Student: The target is ribosomal protein L30E from Oscillospiraceae: MKDKTGLLTMCKKAGRLVTGMDMAKDACRNGTAFAVFTASDLSEKSLKEIRFHCGQGGVPLYASGMTMDEIGTALGKRSGIIAVTDKGFAAGLSKGLVPADTTEK

The starting minibinder is: MTARELAIEILEEMVEESEDKPVLQSIVKVILRQVRNGEIKDEKTVKEFAYDLFDYFIEYYEDDEELIERLRERMREYL

Predicted starting complex, target first:
Amino acid sequence: MKDKTGLLTMCKKAGRLVTGMDMAKDACRNGTAFAVFTASDLSEKSLKEIRFHCGQGGVPLYASGMTMDEIGTALGKRSGIIAVTDKGFAAGLSKGLVPADTTEK
Amino acid sequence: MTARELAIEILEEMVEESEDKPVLQSIVKVILRQVRNGEIKDEKTVKEFAYDLFDYFIEYYEDDEELIERLRERMREYL
């Protein structure tokens, strides 16, 4: 996803992403999230938590390949979790990425 | 012609020229809809989206020099 920072900033400008654990969990729960992306330096505890909510909501989860600082540079706010709320942006940002296994076990 | 009207024309052309790339077309359609329905009203913001989309378009159509040059001429008029 690092080579797609322009698309990521466009997604933010269009109001089609939310950031942070609470907002991402809400987007998974209420069916508005089409993909969730995580920072490469997200803590194991946070990763486990968002993975659970993605699995519950049927939302694909991707490792972004970007650190929280790199995401912060792109979005203007340091973030470890991005939930994309538009199908087209989600497809574009996830192109070439393999979704994480969000099933239990 | 206003900058907003010119941006709409450019975005409409991008939609037409991206039928073979559904993900790209979907993204252009989102921005076009927002400009048309007034969710994006600020002329500076509309211009930024148009340039951002054009840069992204180049990445998808890098081997179609005629299309890219045609769109570049349209973007030049927008300046």

Tutor: All structures and effects on binding here are computed estimates, untested by experiment.

Student: In the first trial, would you expect V30T with L71I to loosen the binder's hold?

Tutor: No, the predicted hold is much tighter, and both enter the working design. On binder helix 2, Val30 rests against target Phe89, whereas Thr30 hydrogen-bonds to target Asp86. Binder Ile31 now meets Phe89, and binder Glu39 pairs with target Arg16. Position 71 makes no stable contact, so the new hydroxyl is the likelier cause, though it is not isolated.

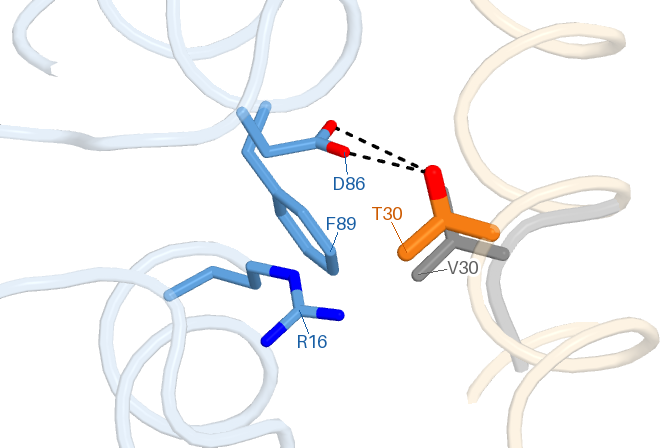
V30T, with the old side chain gray, the new one orange, and target Arg16, Asp86 and Phe89 blue. Only one of the repeated predictions is pictured each time, with dashes for its possible hydrogen bonds; a bond that most other predictions lack is treated as absent in the text.

Student: Summarise what L53S does to binding.

Tutor: Predicted binding is greatly reduced. Leu53, on binder helix 3, lies against target Met10, which small, polar serine hardly reaches. The cost is probably lost hydrophobic packing.

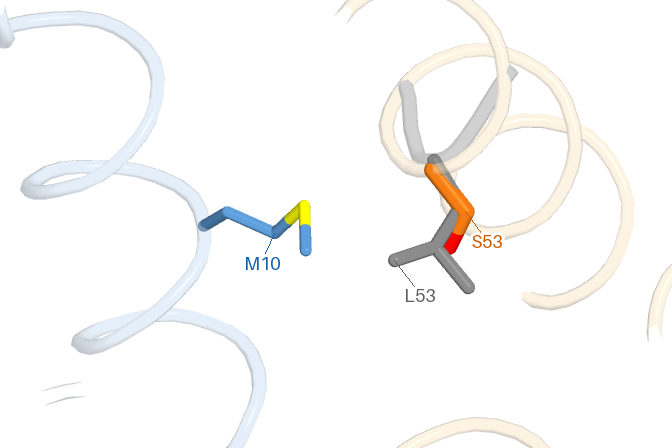
L53S beside target Met10.

Student: True or false: L6F, F49L, Y51F and L53M together boost affinity.

Tutor: False; modelled affinity goes down. Binder Phe49 spans target Met10, Lys13 and Ala14, and leucine loses Ala14, a plausible cause. Binder Met53 keeps the Met10 contact, while positions 6 and 51 stay off the interface.

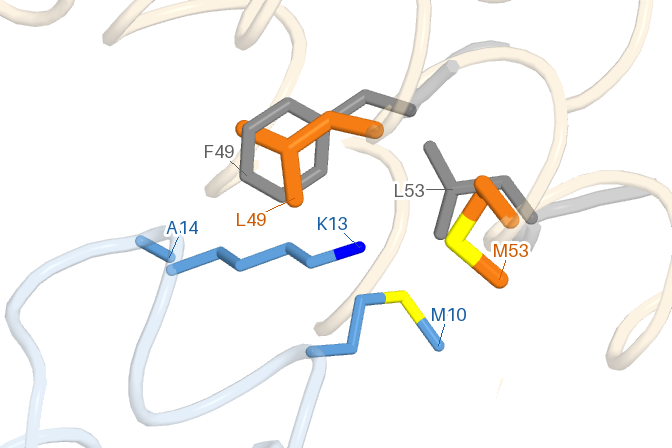
F49L and L53M with target Met10, Lys13 and Ala14.

Student: Would I31L, F49H, L53I and Y56R loosen the hold?

Tutor: Yes, the predicted hold loosens sharply. The original residues cover target Leu7, Met10, Lys13, Ala14 and Phe89. Histidine and arginine may be too polar for this largely hydrophobic surface, but the variant cannot be placed reliably, so its contacts are unknown.

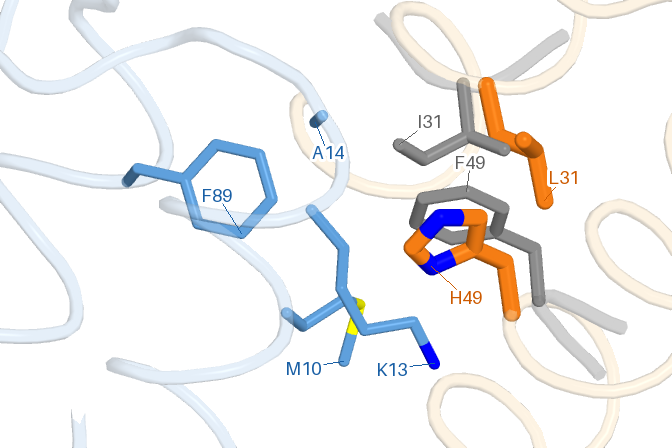
F49H and I31L overlaid on the earlier pose, with target Met10, Lys13, Ala14 and Phe89.

Student: What is the consequence of V28I?

Tutor: Enhanced binding is predicted, and Ile28 joins the working design. Neither side chain at this helix 2 position steadily touches the target, so direct contacts don't explain it. Binder Arg33 no longer sits near target Arg16, which might ease repulsion.

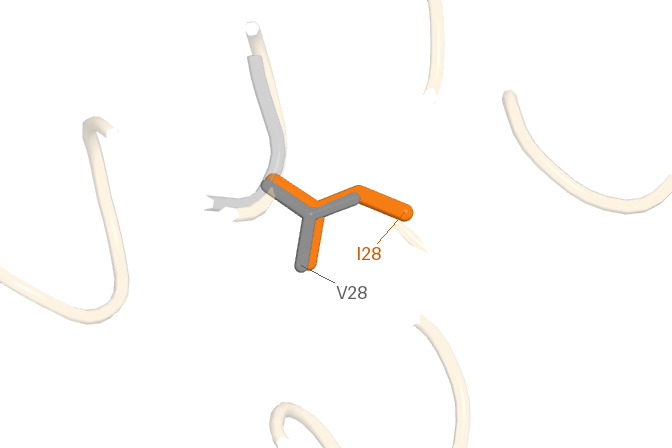
V28I, with no target residue near enough to draw.

Student: True or false: E39D raises affinity.

Tutor: False; computed affinity falls. Glu39 reaches from a binder loop to form a salt bridge with target Arg16. Aspartate has the same charge but loses the bridge, probably because it is one carbon shorter. Binder Arg33 also comes near Arg16 again.

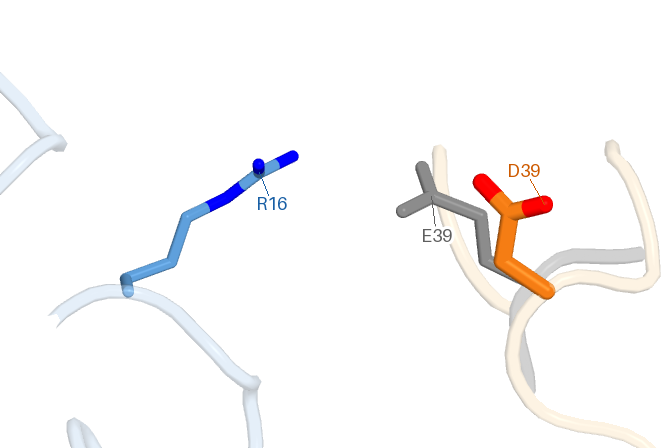
E39D with target Arg16.

Student: Would you expect I27E, D52S, L53E and Y56L to weaken the grip?

Tutor: Yes, severely, in the prediction, and no trustworthy arrangement emerges. In the working design, Ile27 nestles against target Leu7, Gly88 and Phe89, and Asp52 pairs with target Lys13. Placing charges at hydrophobic positions 27 and 53 while removing that pairing could explain the loss.

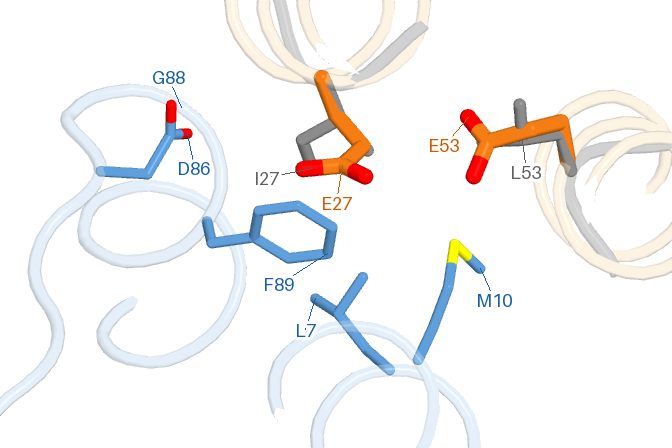
I27E and L53E overlaid on the earlier pose, near target Leu7, Met10, Gly88 and Phe89.

Student: Sum up the effect of S18T, T30V, Y51I and I71L.

Tutor: Much weaker predicted binding. Binder Val30 returns to target Phe89 and gives up the hydrogen bond to target Asp86, while binder Ile31 loses Phe89. The other substituted positions lack stable contacts, which again suggests that Thr30 matters.

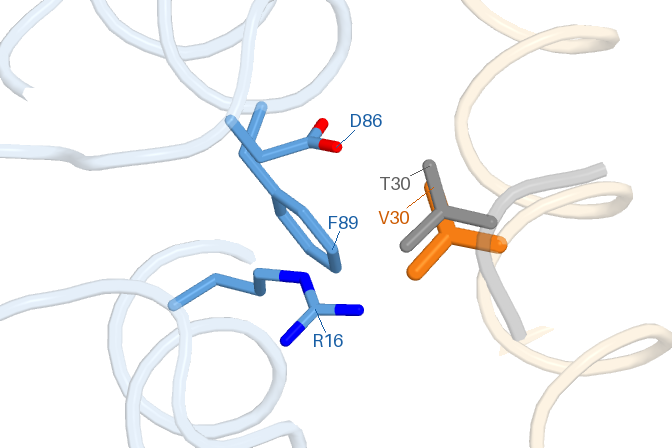
T30V with target Arg16, Asp86 and Phe89.

Student: True or false: M1P with F49L improves affinity.

Tutor: False; expected affinity drops. Binder position 1 is off the interface, and Leu49 again misses target Ala14. Binder Ile31 and Tyr56 pick up target Met10, but apparently cannot make up for the aromatic ring.

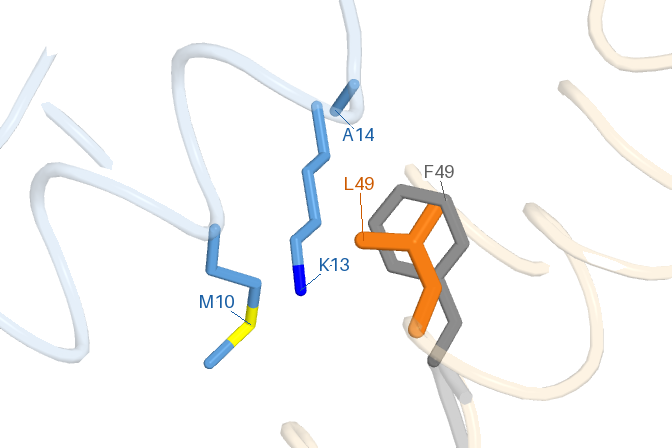
F49L with target Met10, Lys13 and Ala14.

Student: Would I27V, Q34N, E48Q and F49L loosen the hold?

Tutor: Yes, the modelled hold is far looser. Binder Val27 loses target Gly88 and Phe89, Asn34 loses the hydrogen bond to target Ala14's backbone, and Leu49 misses Ala14 too. Neutral Gln48 touches target Lys13 without a salt bridge. Despite some new contacts, binder Thr30 also loses its hydrogen bond, so no single substitution can be blamed.

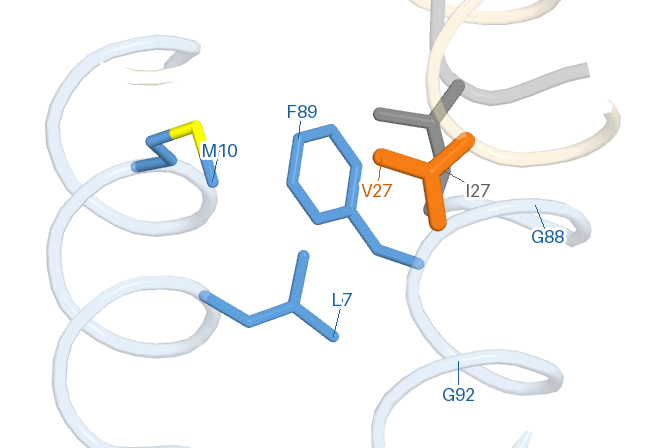
I27V with target Leu7, Met10, Gly88, Phe89 and Gly92.

Student: Summarise the consequence of F49V with D52E.

Tutor: Greatly reduced binding is predicted. Binder Glu52 keeps the salt bridge to target Lys13 and adds packing, but Val49 merely grazes Lys13 and loses target Met10 and Ala14. Shrinking position 49 looks the likelier cause.

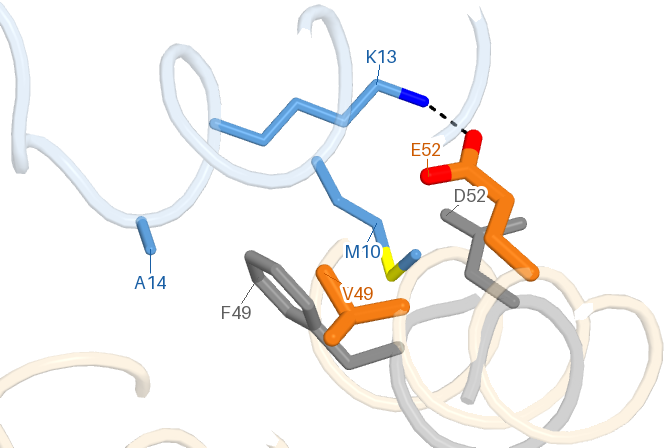
D52E and F49V with target Met10, Lys13 and Ala14.

Student: True or false: L53I boosts affinity.

Tutor: False; predicted affinity stays about level, and the working design keeps Leu53. Both isomers contact target Met10, suggesting that hydrophobic bulk matters more here than branching.

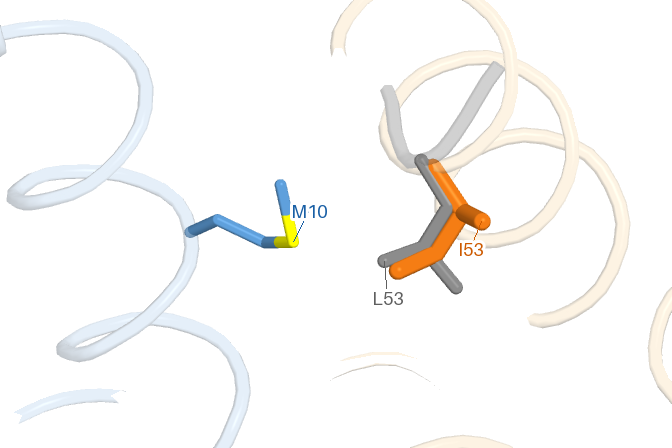
L53I beside target Met10.

Student: Would L53S loosen the hold now that the binder carries Ile28?

Tutor: Yes, the predicted loss is again large. Serine only brushes target Met10, and although binder Ile31 gains contact with that methionine, it does not seem to replace the leucine.

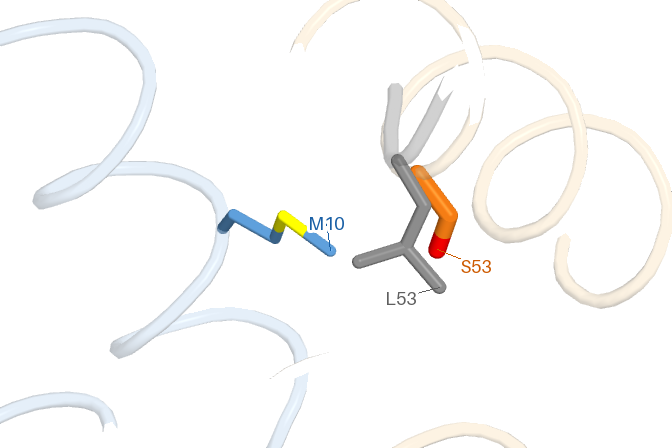
L53S with target Met10.

Student: How would you sum up V23L, I27F, Q34V and F49Y?

Tutor: Far weaker computed binding, with no dependable placement on the target. Binder Val23 and Ile27 ordinarily fit against the target helix bearing Gly88, Phe89 and Ala91. Larger side chains may crowd it, but the substitutions cannot be separated.

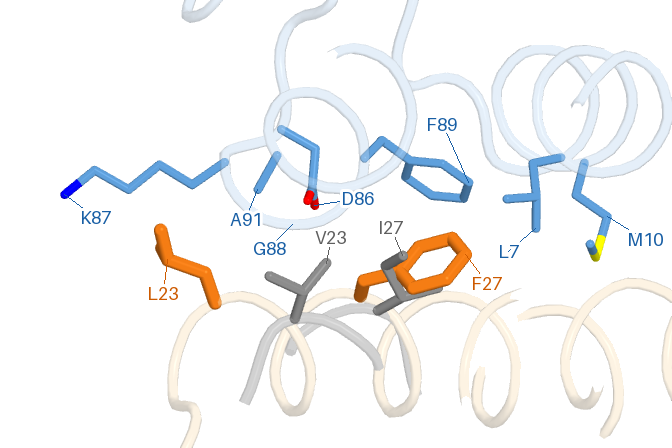
I27F and V23L overlaid on the earlier pose, near target Leu7, Gly88, Phe89 and Ala91.

Student: True or false: T2S, Q34V, I40V and Y60V increase affinity.

Tutor: True, predicted affinity goes up, and the working design takes all four. Binder Val34 trades a backbone hydrogen bond for nonpolar packing on target Ala14, and binder Thr30 adds target Phe89. Val40 skims target Lys13, Val60 drops a faint contact with target Lys95, and Ser2 stays clear. The new packing may help, but no substitution is isolated.

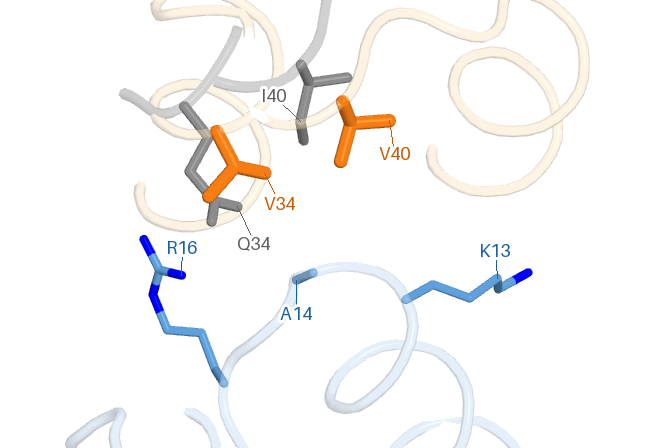
Q34V and I40V with target Lys13, Ala14 and Arg16.

Student: Would you expect E48D with F49Y to loosen the hold?

Tutor: Yes, the modelled hold loosens greatly. The shorter binder Asp48 loses the salt bridge to target Lys13. Tyr49 hydrogen-bonds to that lysine's backbone but leaves target Met10 and Ala14. Either loss could outweigh the new bond.

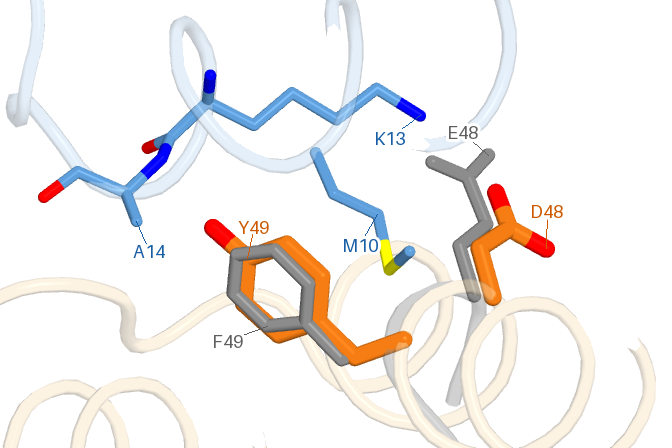
F49Y and E48D with target Met10, Lys13 and Ala14.

Student: Summarise the effect of I31Y with Y56M.

Tutor: Predicted binding is sharply reduced. In the working design, Ile31 touches target Phe89 and Tyr56 touches target Leu7. Tyrosine may be too bulky at 31, or methionine a poor replacement at 56, but the complex is too uncertain to tell.

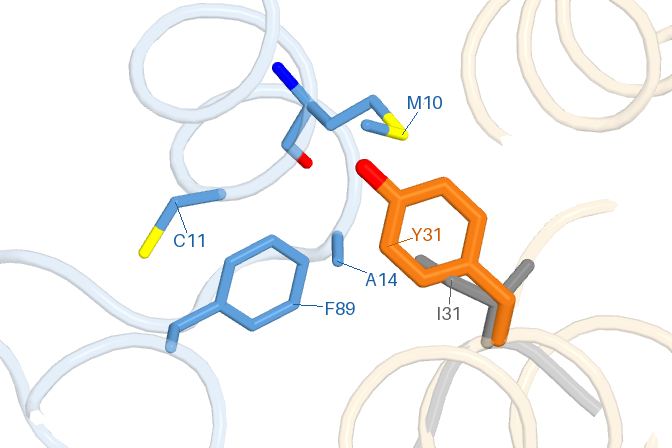
I31Y overlaid on the earlier pose, with target Met10, Cys11, Ala14 and Phe89.

Student: Which design is best overall?

Tutor: The one carrying T2S, V28I, V30T, Q34V, I40V, Y60V and L71I, predicted to bind far better than the start: MSARELAIEILEEMVEESEDKPVLQSIIKTILRVVRNGEVKDEKTVKEFAYDLFDYFIEVYEDDEELIERIRERMREYL

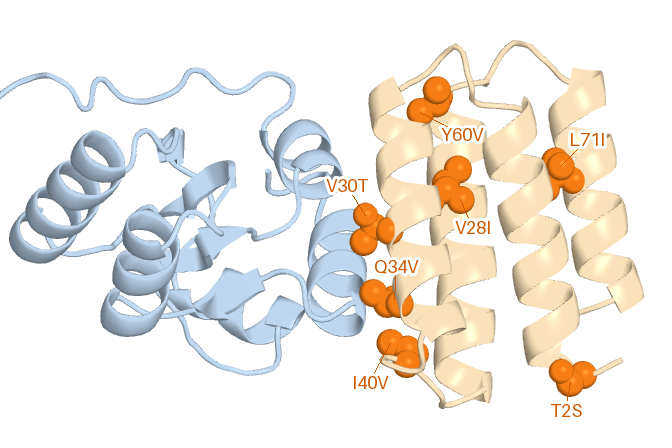
The final complex, with the target pale blue, the binder pale orange and side chains changed from the start as orange spheres.

Student: What does this target want from a binder?

Tutor: The predictions favor a hydrophobic face built from two helices. On binder helix 2, Val23, Ile27, Ile31 and Val34 cover target Ala91, Gly88, Phe89 and Ala14, with isoleucine preferred at 28 for unclear reasons. On helix 3, Phe49 spans target Met10, Lys13 and Ala14, leucine or isoleucine at 53 meets Met10, and Tyr56 meets target Leu7.

Around that face, they favor polar partners with enough reach: binder Thr30 for target Asp86, Glu39 for target Arg16, and Glu48 and Asp52 for target Lys13. They disfavor serine at 53 and a shorter acid at 39. On the less certain evidence of combined substitutions, they also disfavor replacing Phe49 or Glu48, and putting charges or extra aromatic bulk into the hydrophobic face.